The target is a thioredoxin-like fold domain-containing protein from Alicyclobacillaceae: MLIGKKDQEAISSHFQALTGKVRMVLFEAAMDCPYCAQTKELVTEVAALSPHIDVEIYNYHTDEVAVRKYGITKIPAIVLLDDQDKDYGIRFYGIPSGYEFSTLIEDIMMVSTGKTSLTEKTVEVLKNLKQKVHLQVFVTPT

The starting design is a 63-residue minibinder: NNYANVESQSLLEVDDKWYLLTIYKDGSVSKTPASEDTEVKVPINKPLDREKMVQHVLKALGL

Predicted complex (target, then binder):
Amino acid sequence: MLIGKKDQEAISSHFQALTGKVRMVLFEAAMDCPYCAQTKELVTEVAALSPHIDVEIYNYHTDEVAVRKYGITKIPAIVLLDDQDKDYGIRFYGIPSGYEFSTLIEDIMMVSTGKTSLTEKTVEVLKNLKQKVHLQVFVTPT
Amino acid sequence: NNYANVESQSLLEVDDKWYLLTIYKDGSVSKTPASEDTEVKVPINKPLDREKMVQHVLKALGL
């Protein structure tokens, strides 16, 4: 069990606000992926905290259609989708631990509810953005 | 290399070009040429503040 009881209770409380289904799509492999097994256990534990969360698992080497569809280039990888297969551009690479885990929980809630924590002014600026922007955030493991 | 004034670093791709985004403790930012495999030396070490991060990115874009 990777998620402690206090954290499970806190996450379960947050997950009371979930409304739409969230699909966590994990890409992994048994070989040459030291964090895949732990990440699989982690996403399974998260999904167990709400009936709104489903887990789908693909093999990075054999599920070529899915790998290509979501542009997966490294593993373990997590893609967040809603029940209409909408891809929000959210990817987690590596095991989402420490502060990255709280980001995963927040993103699940955002996908389920359709609500963002951004201010209305910020959202308006982003809607008018003429450049393609991709941000990769790096978080300490602890 | 002295990172004492650096709050965090991230990678930013703008129109297919990669940059190292450096966020300083005084709230200023820099955007310097990089690649997608550039090592980030100062990762985020606290919960992500999305609004603040987006504002840093917009500042680096001149917006």

The site combines an exposed strand of the target, Val133 to Gln136, with its flanking loops and neighbouring helices. The binder's first strand pairs with this strand, and a binder loop follows the target from Val137 to Thr140. The binder's helix covers target Leu118, Val125, Leu126 and Leu135, with polar contacts alongside. All structures and effects on binding described here are computational predictions, presumably reasonable but not measured. Each mutant is compared with the parent sequence, meaning the best design up to that point.

Changing Arg50 to Tyr and Gln55 to Asn, both in the binder's helix, is predicted to be beneficial. Arg50 forms salt bridges with target Glu106 and Asp107 and a hydrogen bond to the Thr103 backbone. Tyr50 instead lies against Thr103, Asp107 and Met110 and hydrogen bonds to Asp107, while Asn55 preserves the bond that glutamine makes to target Thr122. An aromatic ring with a polar tip may suit this partly nonpolar patch, although the effects of the two changes cannot be separated. Both enter the parent sequence.

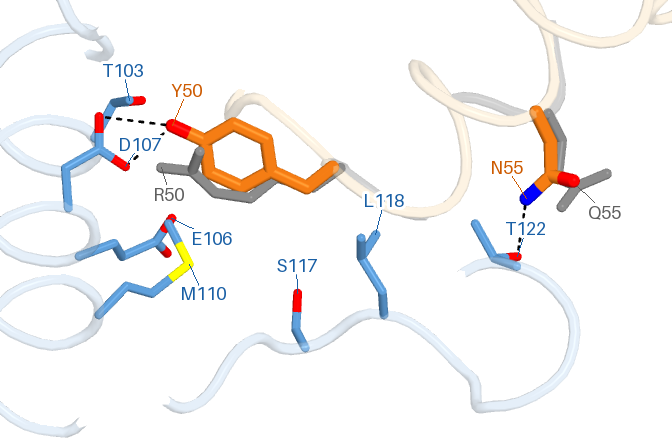
Arg50 to Tyr and Gln55 to Asn near target Thr103, Glu106, Asp107, Met110 and Thr122, with old side chains gray, new ones orange and target residues blue. These views use one predicted model apiece and draw its polar contacts as dashes; the text goes by what most predictions agree on, which may be fewer bonds.

The loop mutant Leu48 to Phe is a poorer predicted binder. Leucine only grazes target Thr103, Glu106 and Val137, whereas phenylalanine rests against Val137. The closer contact does not explain the loss, though the rigid ring may be harder to accommodate. Leu48 stays.

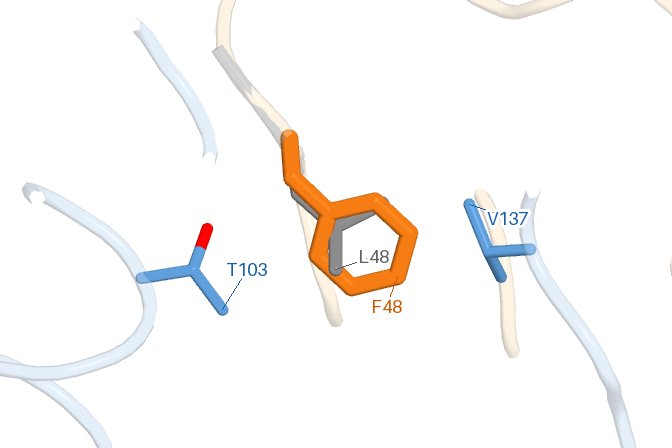
Leu48 to Phe, with target Thr103 and Val137.

In the helix, Glu51 to Asp combined with Val54 to Tyr is expected to reduce affinity sharply. In the parent sequence, Glu51 hydrogen bonds to target Thr119 and Thr122, and Val54 fits among Leu118, Thr122 and Leu126. The mutant cannot be placed reliably on the target. A shorter acid might strain the hydrogen bonds, or tyrosine might overfill the space that valine occupies. Neither change is kept.

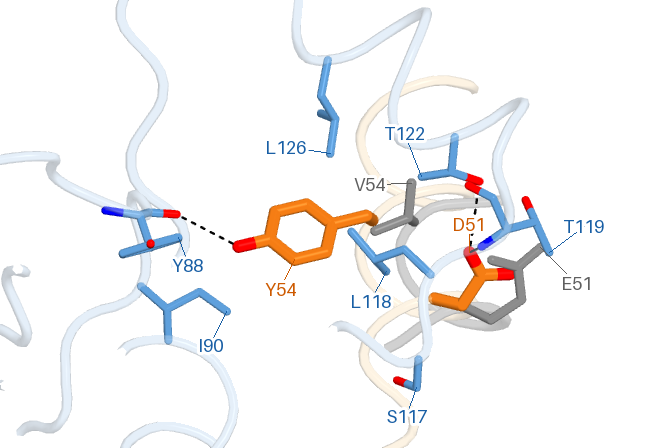
Glu51 to Asp and Val54 to Tyr, with target Leu118, Thr119, Thr122 and Leu126.

Asp16 to His, in the loop after the first strand, is predicted to be neutral. The salt bridge to target Lys132 disappears, and histidine finds no lasting partner. This charge pair therefore seems to contribute little, as is common where water competes for both groups. The parent sequence is unchanged.

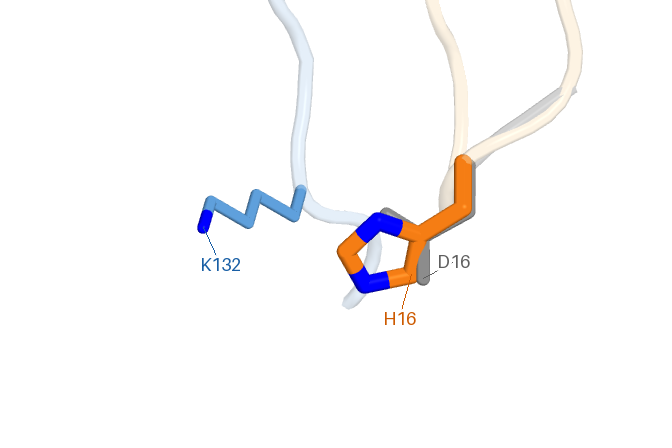
Asp16 to His, with target Lys132.

A mutant carrying Lys46 to Ile in a loop and Glu51 to Tyr in the helix is expected to be a much weaker binder. Lys46 merely brushes target Tyr99, while Glu51 bonds to Thr122 and to both the side chain and backbone of Thr119. No dependable binding mode emerges for the mutant. Replacing the carboxylate with a bulky ring is the likelier cause, but it is not tested alone. Both changes are dropped.

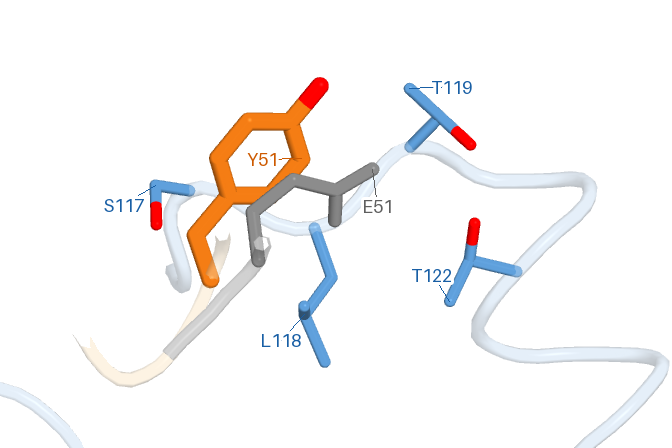
Glu51 to Tyr, with target Ser117, Leu118, Thr119 and Thr122.

At the binder's C terminus, Leu63 to Tyr leaves predicted affinity about the same. Tyrosine settles against target Val125 and Leu129, which leucine scarcely reaches, and binder Leu58 gains contact with target Leu126. Extra packing at a chain end may count for little because termini tend to be mobile. Leu63 is retained.

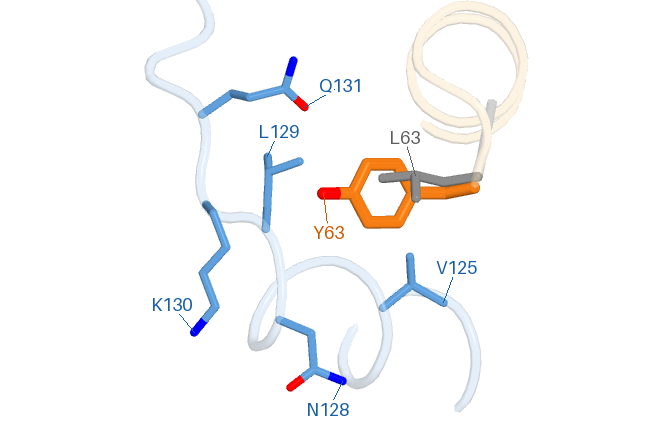
Leu63 to Tyr, with target Val125, Asn128 and Leu129.

Leu11 to Thr in the first strand, together with Leu61 to Lys in the helix, is predicted to be strongly deleterious. Thr11 keeps the backbone pairing with target Gln136 and the contact with Phe138, and adds a hydrogen bond to Gln136. Lys61 bonds to target Gln131, where leucine sits loosely by Leu129, Gln131 and Val133. Elsewhere, binder Leu48 gains packing, but binder Asp16, Val54 and Asn55 lose their respective interactions with target Lys132, Leu118 and Thr122. The new hydrogen bonds may not repay the loss of nonpolar bulk and the accompanying rearrangement. Neither change can be blamed individually, and neither is kept.

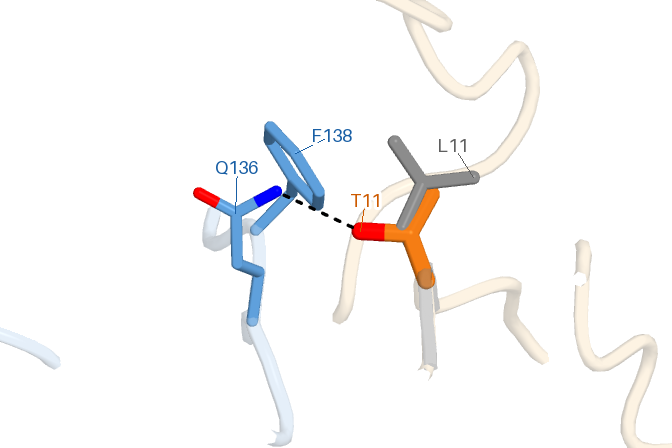
Leu11 to Thr, with target Gln136 and Phe138.

Pro47 to Ile, in the loop leading into the helix, is expected to enhance affinity. Proline contacts target Tyr99, and isoleucine maintains that contact while extending to Ser102. The branched side chain probably covers more of this target helix, and removing the proline ring may also let the loop adjust. Ile47 joins the parent sequence.

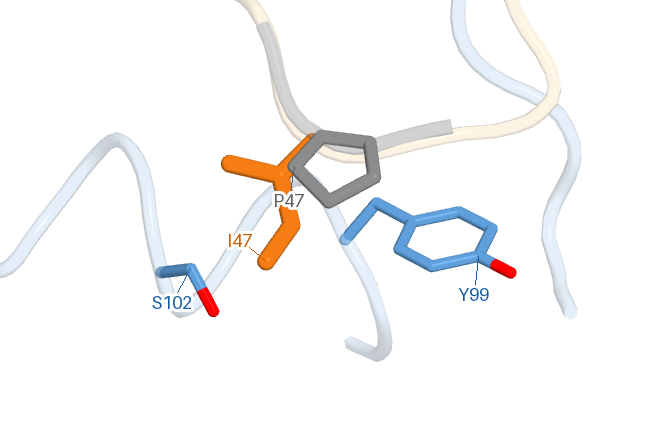
Pro47 to Ile, with target Tyr99 and Ser102.

In the same loop, Ile44 to Leu gives a better predicted binder. Both residues lie against target Val137 and form backbone hydrogen bonds with Phe138 and Thr140. Leucine also reaches Val139, and binder Asn45 now meets target Thr140. Because the two side chains are isomers, the gain plausibly comes from shape, with the branch one carbon farther from the backbone. Leu44 is carried forward.

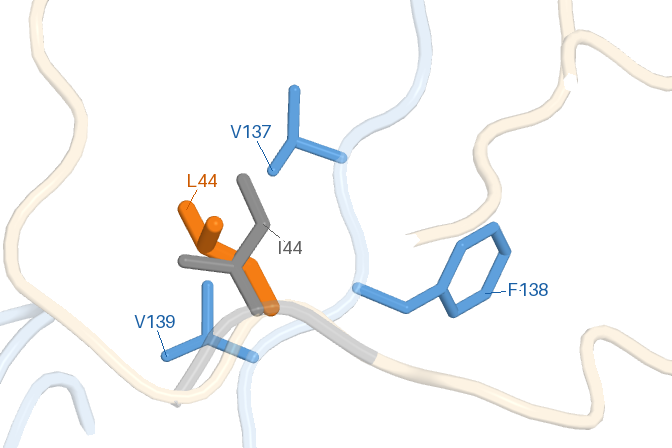
Ile44 to Leu, with target Val137, Phe138 and Val139.

The corresponding change of Ile47 to Leu is predicted to be neutral. Leucine retains the contact with target Ser102 but gives up the one with Tyr99. This suggests that either aliphatic residue serves here and that packing against Tyr99 is dispensable. The parent sequence keeps Ile47.

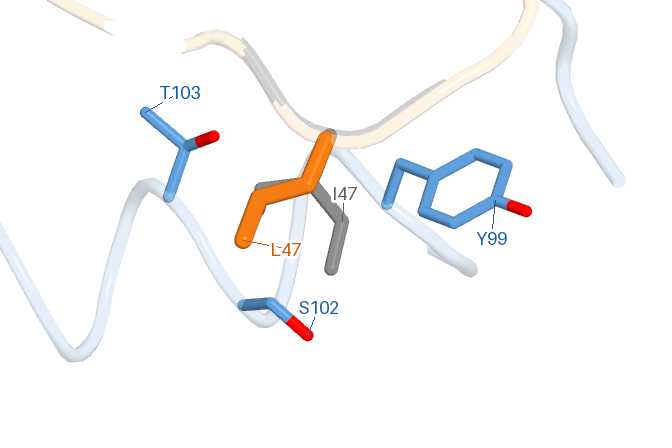
Ile47 to Leu, with target Tyr99, Ser102 and Thr103.

Next to it, Lys46 to Met has no appreciable effect on expected affinity. Lysine makes only glancing contact with target Tyr99 and Val139, and methionine just skims Tyr99. With so little engagement, the charge appears unimportant. Lys46 remains.

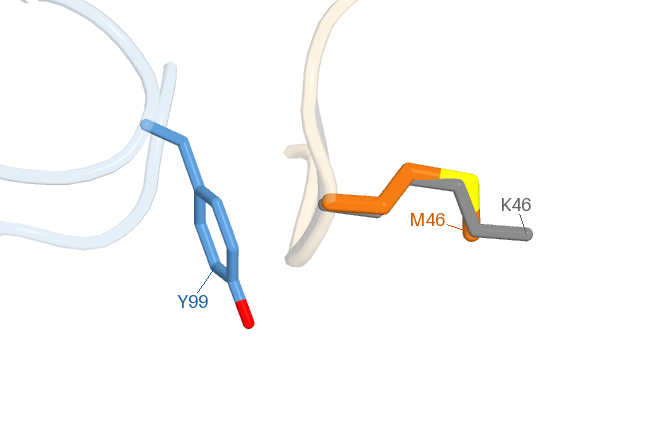
Lys46 to Met, with target Tyr99.

The first-strand mutant Val14 to Thr is a comparable predicted binder. Valine's packing against target Gln131 gives way to hydrogen bonds with Gln131 and the Lys132 backbone. Binder Asp15 gains a hydrogen bond to Gln131 but loses its packing there and its backbone pairing with Lys132. Binder Asn45 and Leu61 gain contacts with target Tyr99 and Gln131, respectively, while binder Leu12 loses target Leu135. These gains and losses apparently cancel, and Val14 is retained.

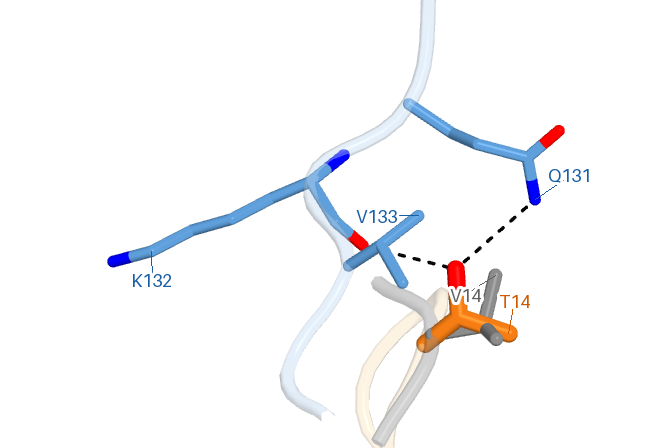
Val14 to Thr, with target Gln131, Lys132 and Val133.

Glu51 to Asp on its own is predicted to be neutral. Aspartate reproduces the hydrogen bonds to target Thr119 and Thr122 and also touches Leu118, so either acid seems able to reach the threonines. This points to Val54 to Tyr as the main liability in the earlier double mutant, although the parent sequence has changed since then. Glu51 stays.

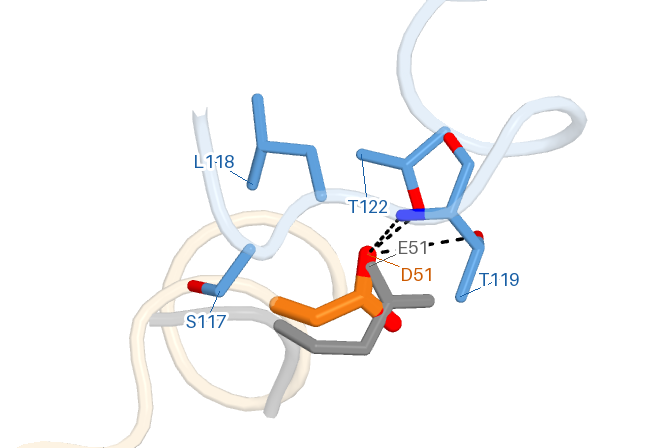
Glu51 to Asp, with target Leu118, Thr119 and Thr122.

The loop change Asp15 to Asn is expected to leave affinity essentially unaltered. Both residues rest against target Gln131 and hydrogen bond to the backbone of Lys132. These interactions do not require a negative charge, which probably explains why the similarly sized amide does as well. The change is not adopted.

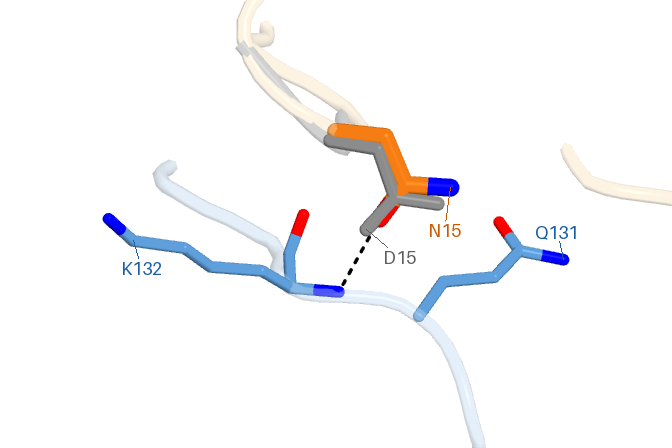
Asp15 to Asn, with target Gln131 and Lys132.

Combining Lys46 to Tyr with Glu51 to Phe yields a far poorer predicted binder. The mutant has no trustworthy modelled position, so its contacts are unknown. Phenylalanine cannot supply the side-chain hydrogen bonds that Glu51 makes to target Thr119 and Thr122, whereas Lys46 is peripheral and can be replaced by methionine. Position 51 is thus the more probable source of the loss, though Tyr46 may contribute. The parent sequence stands.

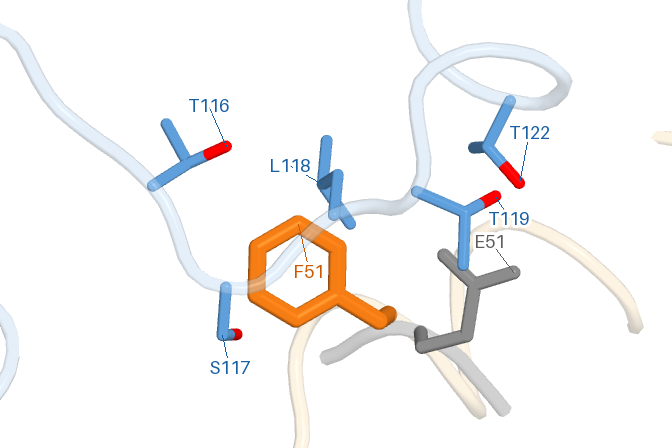
Glu51 to Phe, overlaid on the pose of the parent sequence, with target Leu118, Thr119 and Thr122.

Asp15 to Asn paired with Leu61 to Ile is predicted to be neutral. Asn15 again preserves the contacts with target Gln131 and Lys132. Near the end of the helix, Ile61 stays at the fringe of target Leu129, Gln131 and Val133, as leucine does. Both conservative changes appear tolerated, but neither is carried forward.

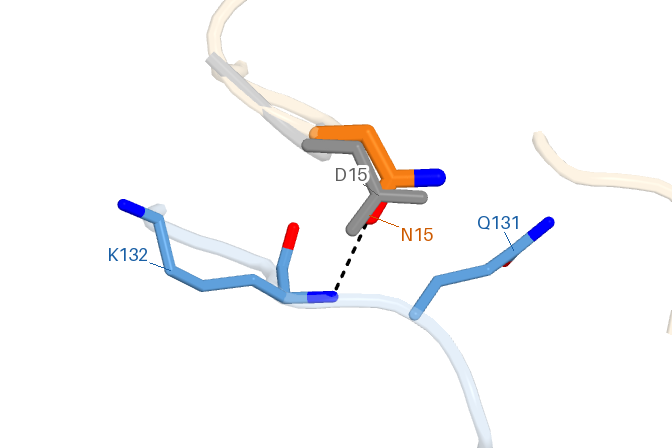
Asp15 to Asn in the double mutant, with target Gln131 and Lys132.

The best design overall carries Ile44 to Leu, Pro47 to Ile, Arg50 to Tyr and Gln55 to Asn. It has a confidently modelled interface and is expected to be a much stronger binder than the starting design.

Its sequence is: NNYANVESQSLLEVDDKWYLLTIYKDGSVSKTPASEDTEVKVPLNKILDYEKMVNHVLKALGL

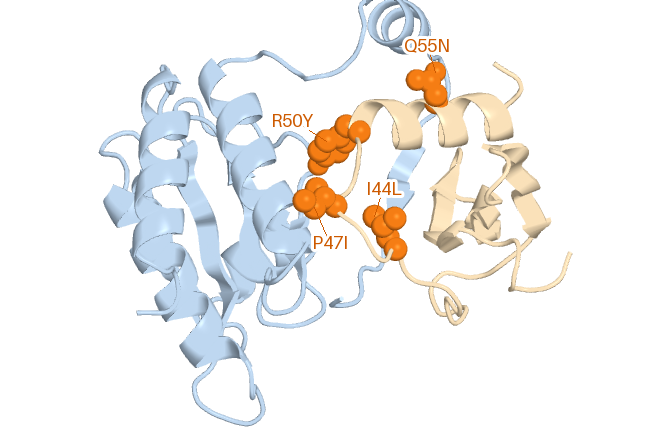
The final complex, with the target pale blue, the binder pale orange and the side chains that differ from the start as orange spheres.

Against this target, the predictions favor a binder that combines backbone pairing with closely fitted nonpolar side chains. Binder Leu11, Glu13 and Asp15 pair with target Gln136, His134 and Lys132, and binder position 44 pairs with Phe138 and Thr140. Leucine is preferred to isoleucine at 44, where it reaches target Val137 and Val139. Position 47 favors isoleucine or leucine against target Ser102. Tyr50, lying across target Thr103, Glu106, Asp107 and Met110, is favored jointly with Asn55, which bonds to target Thr122. Binder Met53, Val54, Val57 and Leu58 cover the hydrophobic patch, and an acid of either length at 51 engages target Thr119 and Thr122.

The predictions are largely indifferent to the single changes tried at binder positions 14, 15, 16, 46 and 63, even when contacts are added. They disfavor phenylalanine at 48. On the evidence of double mutants only, they also argue against aromatic residues at 51, tyrosine at 54, and making Leu11 and Leu61 polar together. The favored pattern keeps an acid beside the target's threonines, a compact nonpolar residue at 54, and aliphatic side chains at 44, 47 and 48.